The target is the DUF2007 domain-containing protein from Marinitoga.

Target sequence: MKKTTKNLNTYIKVEQKYLVKVLDKFRKSKIFSKFFPLGGFPIIAISEDDENMAEEILKSMDIKYEMKRTKKDIIEEMLHF

Starting binder: SSPRALIRILRRGMAKGMRAGKRALIRVFNMMLEDAGELTERKERDVRSKVEALSDDQLRIVVQKAIDVLRAE

Folding the sequences together gives this model.
């Protein structure tokens, strides 16, 4: 199938030093994700369908993370300095 | 409101200057909230107040963040 639009409404924040490792583990687990930087606290966007698996992976890595699911929360993060 | 349409609004506003850029950002944030069913009068005023308070440098940063988020959708 050509490019398929996924609704990437779940945003995960991790420390920058873990970014590459998290993205790699998500890829290996077939979690489609996109990354964008937000002022040194990078955000990874995934589908809500992948939340449980993504959270299991993040917990297994024993790293600090946050999950955000509302546009209100994302806009507040954009405005945070 | 498609992500591409929202990005175009942001870029057109920023091209006209910082005041137009702020108006465009407020419009785009309100449209994002409305599309998600999260827009209220209180949130609309809060967004406006916070965007109006941005410095020129902060505005450029927030607009780029908004474009990045819209591109992910």
């Amino acid at each position: 199938m050509k490019k398929t639009t996924k609704n990437l409404n779940t945003y995960i924040k991790v420390e920058q030093k873990y970014l590459v490792k998290v993205l790699d583990k998500f890829r290996k687990s077939k979690i489609f994700s996109k990354f964008f930087p937000l002022g040194g606290f990078p955000i990874i966007a995934i589908s809500e369908d992948d939340e449980n698996m993504a959270e299991e992976i993040l917990k297994s890595m024993d790293i600090k993370y946050e999950m955000k699911r509302t546009k209100k929360d994302i806009i507040e993060e954009m405005l945070h300095f | 409101s498609s992500p591409r349409a929202l990005i175009r609004i942001l870029r057109r506003g920023m091209a006209k200057g910082m005041r137009a850029g702020k108006r465009a950002l407020i419009r785009v944030f309100n449209m994002m909230l409305e599309d998600a069913g999260e827009l209220t009068e209180r949130k609309e005023r809060d967004v406006r107040s916070k965007v109006e308070a941005l410095s020129d440098d902060q505005l450029r940063i927030v607009v780029q963040k908004a474009i990045d988020v819209l591109r992910a959708e």

All structures and binding effects described here are predicted by computation rather than measured in a laboratory.

## Mutant 1

What does F29Y/K50I/L54H do to the starting binder?

It is predicted to be severely damaging. All three original side chains touch target Leu79, with binder Phe29 also reaching Ile75 and Met78, and binder Leu54 reaching Phe81. The mutant cannot be placed reliably. Adding polar groups against this hydrophobic patch is a plausible cause.

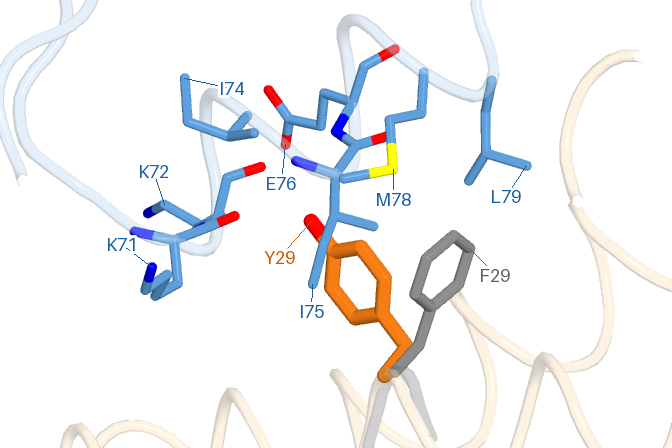
F29Y overlaid on the earlier pose near target Ile75, Met78 and Leu79, with the old side chain gray, the new one orange and target residues blue. Each close-up shows one of several predicted models, with close polar atoms joined by dashes; the text follows the consensus of the predictions, so the two can differ.

## Mutant 2

How does A66F/D68M compare with the start?

The pair is predicted to be highly damaging. Binder Ala66 only grazes target Met78, while binder Asp68 rests against target Phe36. No dependable complex emerges. Phenylalanine may be too bulky for position 66, but its effect cannot be separated from methionine's.

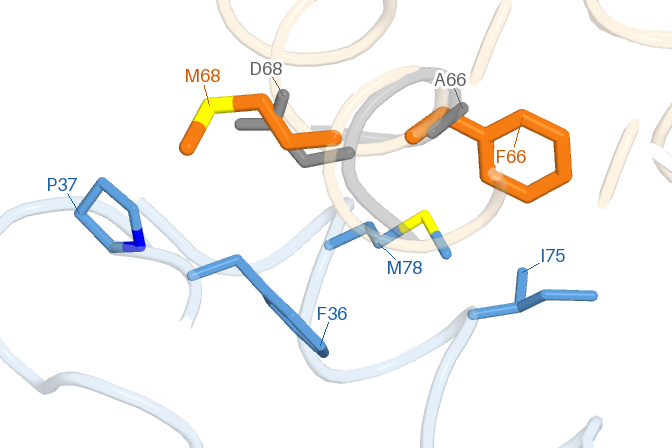
A66F/D68M overlaid on the earlier pose, with target Phe36, Pro37, Ile75 and Met78.

## Mutant 3

What follows from M31A/V62A/D68N?

This set is predicted to be damaging, so the start remains the current lead. Binder Val62 sits against target Met78, Leu79 and Phe81, a space alanine would probably fill less well. Binder Asp68 touches target Phe36, and binder Met31 has no consistent partner. The mutant's own contacts are uncertain.

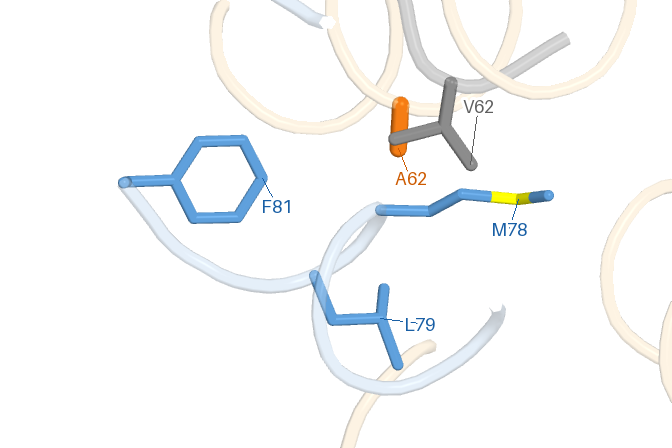
V62A beside target Met78, Leu79 and Phe81.

## Mutant 4

How does K43N/V69F fare?

It is predicted to be advantageous and becomes the current lead. In the binder's fourth helix, Phe69 keeps valine's contacts with target Tyr11, Ile74 and Met78 and adds Phe36 and Lys71. Binder Asn43 still touches target Lys72 but gives up the salt bridge to Glu76.

Elsewhere, binder Lys65 gains hydrogen bonds to the backbone of target Met78 and His80, while binder Asp68 loses its packing against target Phe36. The ring plausibly fills its site better, although neither substitution is tested alone.

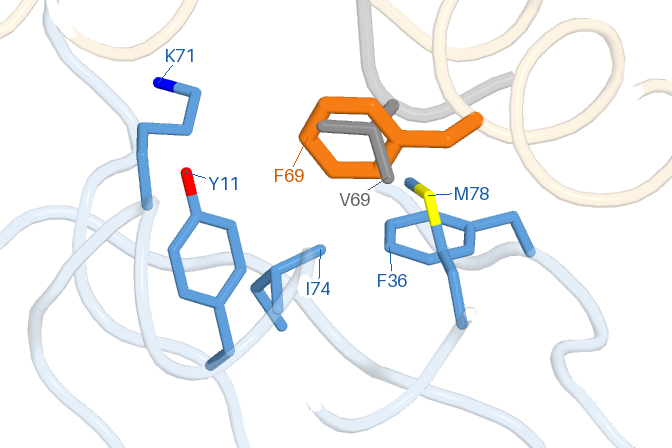
V69F among target Tyr11, Phe36, Lys71, Ile74 and Met78.

## Mutant 5

What happens when the current lead takes V51N/Q58W?

The prediction is strongly damaging, with no trustworthy bound arrangement. Binder Val51 brushes target Leu79, and binder Gln58 lies against target Phe81. Asparagine may be too polar for its surroundings, or tryptophan too large.

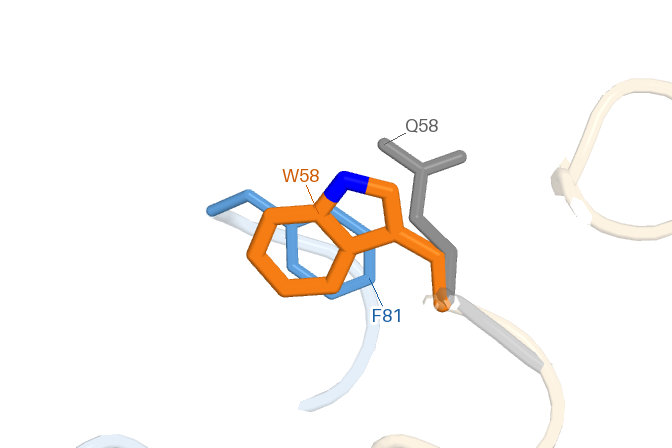
Q58W overlaid on the earlier pose beside target Phe81.

## Mutant 6

What is the effect of F29Y/E38S?

Together they are predicted to be severely damaging. Glu38, in a binder loop, lies against target Thr70 and Lys71 and hydrogen-bonds to the backbone of Lys71 and Lys72. Serine may be too short to do this, while tyrosine again brings a hydroxyl toward target Ile75, Met78 and Leu79. The mutant's placement is unresolved, so both explanations are inferences.

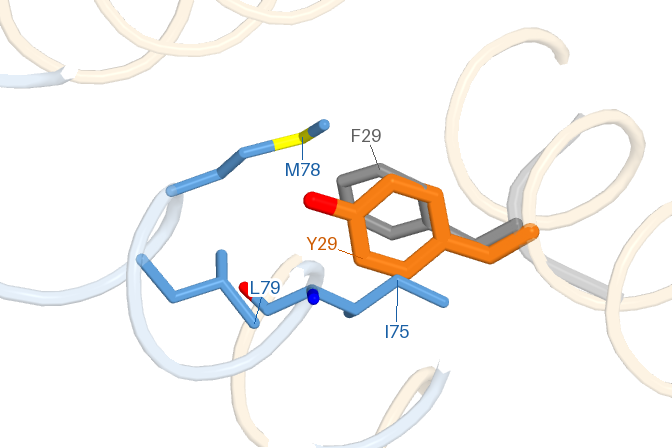
F29Y overlaid on the earlier pose near target Ile75, Met78 and Leu79.

## Mutant 7

Does E38K/A66G/A72L help or hurt?

It is predicted to be very damaging, and no clear binding mode appears. Lysine's side chain cannot accept the backbone hydrogen bonds that binder Glu38 can. Glycine may also loosen the binder's fourth helix, where leucine replaces the small Ala72 that touches target Phe36.

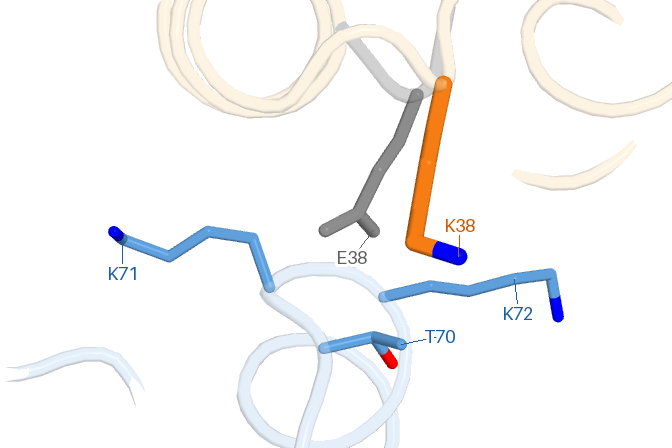
E38K overlaid on the earlier pose beside target Thr70, Lys71 and Lys72.

## Mutant 8

What comes of D46E/K65R?

The pair is predicted to be advantageous and is carried forward. Binder Glu46, like aspartate, forms a salt bridge with target Lys72 while lying near the like-charged Glu76. Binder Arg65 retains lysine's contacts with target Leu38, Gly39 and Met78 and its bonds to the backbone of Met78 and His80. These unchanged contacts do not explain the gain.

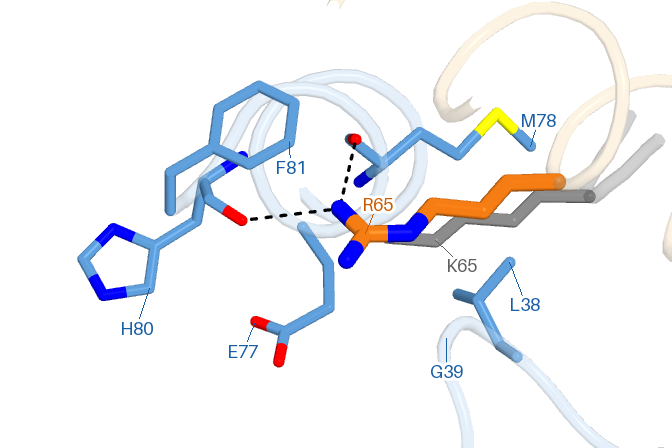
K65R beside target Leu38, Gly39, Met78 and His80.

## Mutant 9

How does the current lead respond to E38T/A66Y?

The change is predicted to be highly damaging, leaving no reliable complex. Threonine probably cannot reach the target backbone as binder Glu38 does. Tyrosine may also crowd binder position 66 near target Met78, as suspected for phenylalanine in mutant 2.

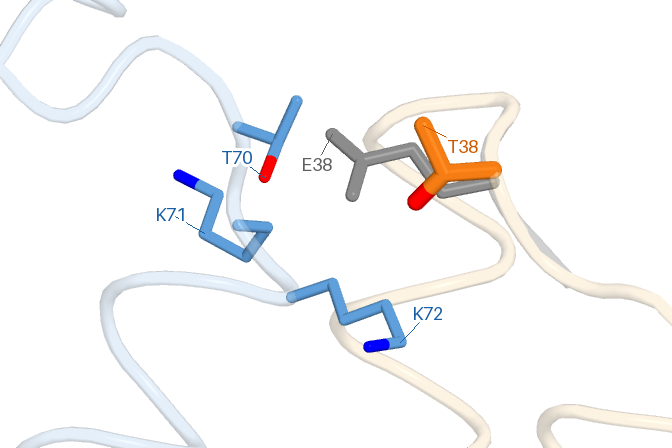
E38T overlaid on the earlier pose beside target Thr70, Lys71 and Lys72.

## Mutant 10

Where does F29N/E38Y/F69R stand?

It is predicted to be severely damaging. The binder's rings at 29 and 69, both touching target Met78, give way to polar or charged groups, and its loop loses the glutamate that bonds to the target backbone. With no credible placement, the blame cannot be divided.

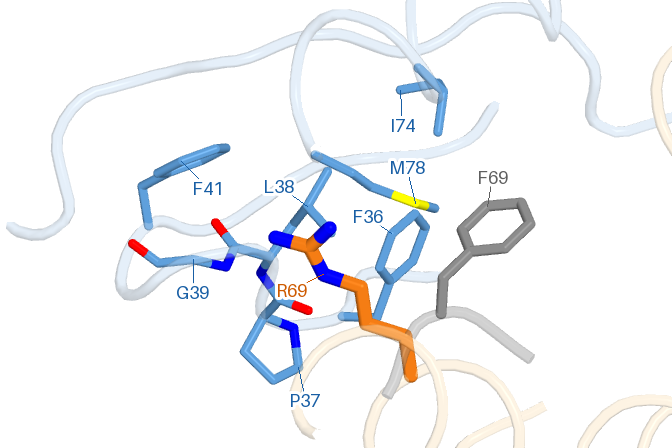
F69R overlaid on the earlier pose near target Phe36, Leu38, Ile74 and Met78.

## Mutant 11

What should be expected of F29P/L54F?

A strongly damaging effect is predicted, and the bound geometry is uncertain. Proline removes the ring that meets target Ile75, Met78 and Leu79 and may distort the binder's second helix. Phenylalanine might also fit poorly where binder Leu54 touches target Leu79.

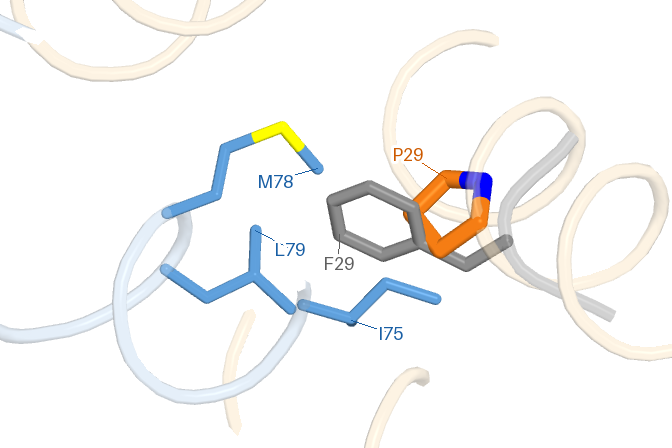
F29P beside target Ile75, Met78 and Leu79.

## Mutant 12

How does D68G/F69Y compare with the current lead?

It is predicted to be damaging. Binder Tyr69 still meets target Phe36, Ile74 and Met78, and now hydrogen-bonds to Tyr11 and Lys71. Those bonds may not repay the cost of taking a hydroxyl out of water. Binder position 68 has only marginal contact either way, though glycine could weaken its helix.

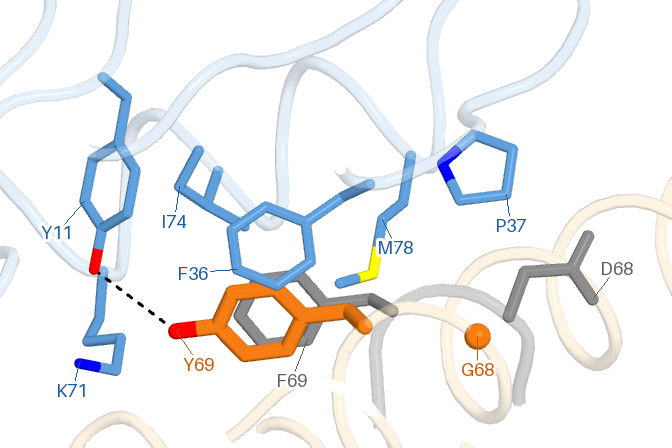
D68G/F69Y among target Tyr11, Phe36, Pro37, Lys71, Ile74 and Met78.

## Mutant 13

What does E38N/R65Q do?

The pair is predicted to be very damaging. Binder Asn38 only skims target Thr70, Lys71 and Lys72, and binder Gln65 keeps just target Leu38. Binder Ile61 also loses target Phe81. Both substituted positions lose their hydrogen bonds to the target backbone, suggesting that shorter, neutral amides are poor replacements.

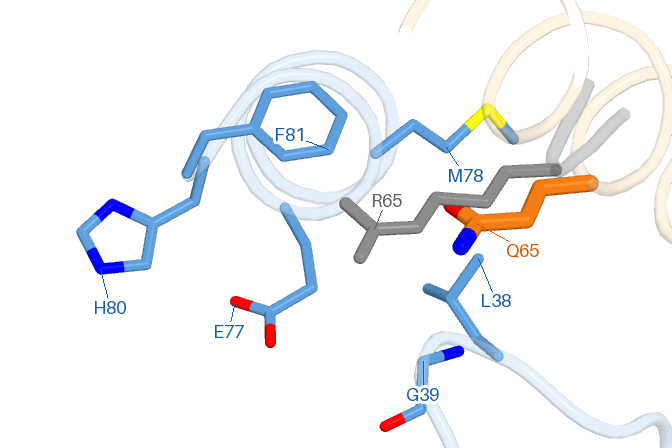
R65Q beside target Leu38, Gly39, Met78 and His80.

## Mutant 14

What is the outcome of K50T/F69Y?

This combination is predicted to be damaging. Binder Thr50 still touches target Leu79 but loses the salt bridge that lysine makes to Glu76 in the current lead. Binder Tyr69 hydrogen-bonds to target Lys71 and keeps Ile74 and Met78, but loses Tyr11 and Phe36. Either loss could matter.

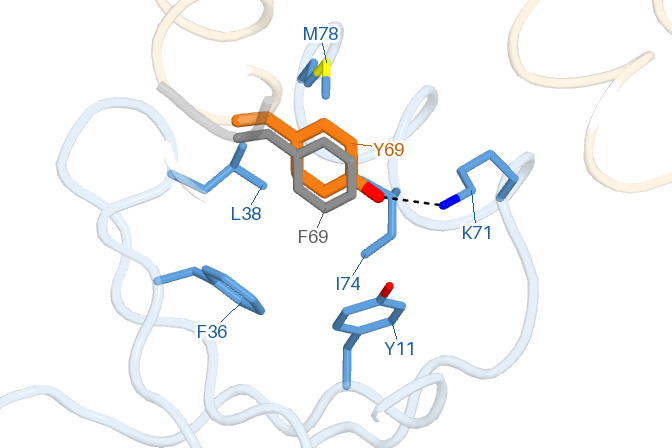
F69Y among target Tyr11, Phe36, Lys71, Ile74 and Met78.

## Mutant 15

How does K50R/V62A/D68N turn out?

It is predicted to be tolerated, about level with the current lead, which stays. Binder Arg50 keeps target Glu76 and Leu79 and adds a hydrogen bond to the latter's backbone. Binder Ala62 hardly reaches target Met78, Leu79 and Phe81, and binder position 68 remains peripheral. A gain at 50 may offset a loss at 62.

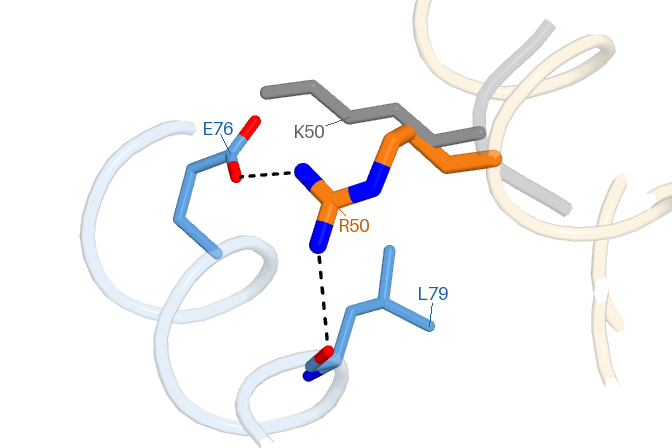
K50R beside target Glu76 and Leu79.

## Mutant 16

What happens with K50R/R65K/E73Q?

The set is predicted to be advantageous and becomes the current lead. Binder Gln73 trades a salt bridge with target Lys71 for a hydrogen bond to Tyr11. Binder Arg50 and Lys65 preserve their predecessors' contacts. Only position 73 changes partners, but that does not prove it responsible.

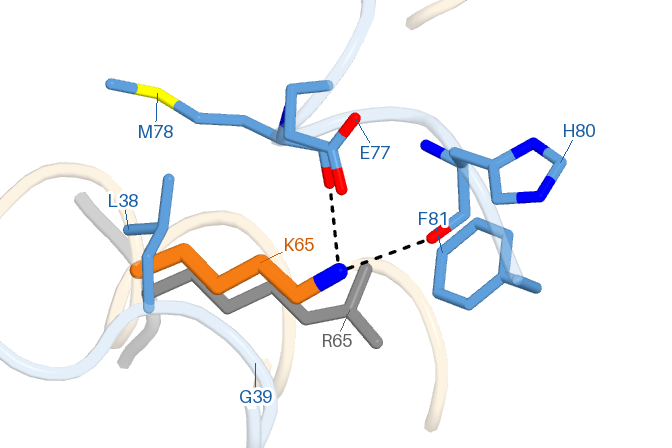
R65K beside target Leu38, Gly39, Met78 and His80.

## What the predictions favor

Mutant 16 is the best design overall. It differs from the start by K43N/D46E/K50R/V69F/E73Q, a combination predicted to be strongly advantageous.

Final binder: SSPRALIRILRRGMAKGMRAGKRALIRVFNMMLEDAGELTERNEREVRSRVEALSDDQLRIVVQKAIDFLRAQ

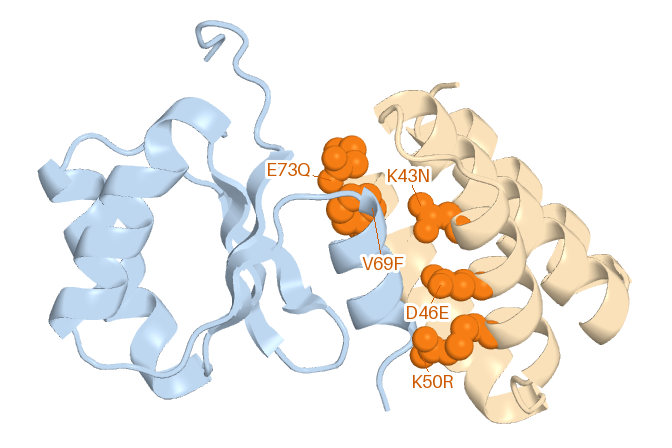
The final complex, with the target pale blue, the binder pale orange and side chains that differ from the start as orange spheres.

The predictions favor hydrophobic cover for target Ile75, Met78, Leu79 and Phe81, supplied by binder Phe29, Met32, Leu33, Leu54, Ile61 and Val62, with binder Phe69 extending it to target Tyr11, Phe36 and Ile74. Around it, they favor long, charged side chains that bond to the target backbone: glutamate at 38 and lysine or arginine at 65. The best design also pairs binder Glu46, Arg50 and Gln73 with target Lys72, Glu76 and Tyr11, respectively.

Because every mutant combines substitutions, the cautions are tentative. The predictions favor keeping binder Phe29 and Glu38, and avoiding bulky rings at 66, glutamine at 65, tyrosine or arginine at 69, and proline or glycine within the contacting helices.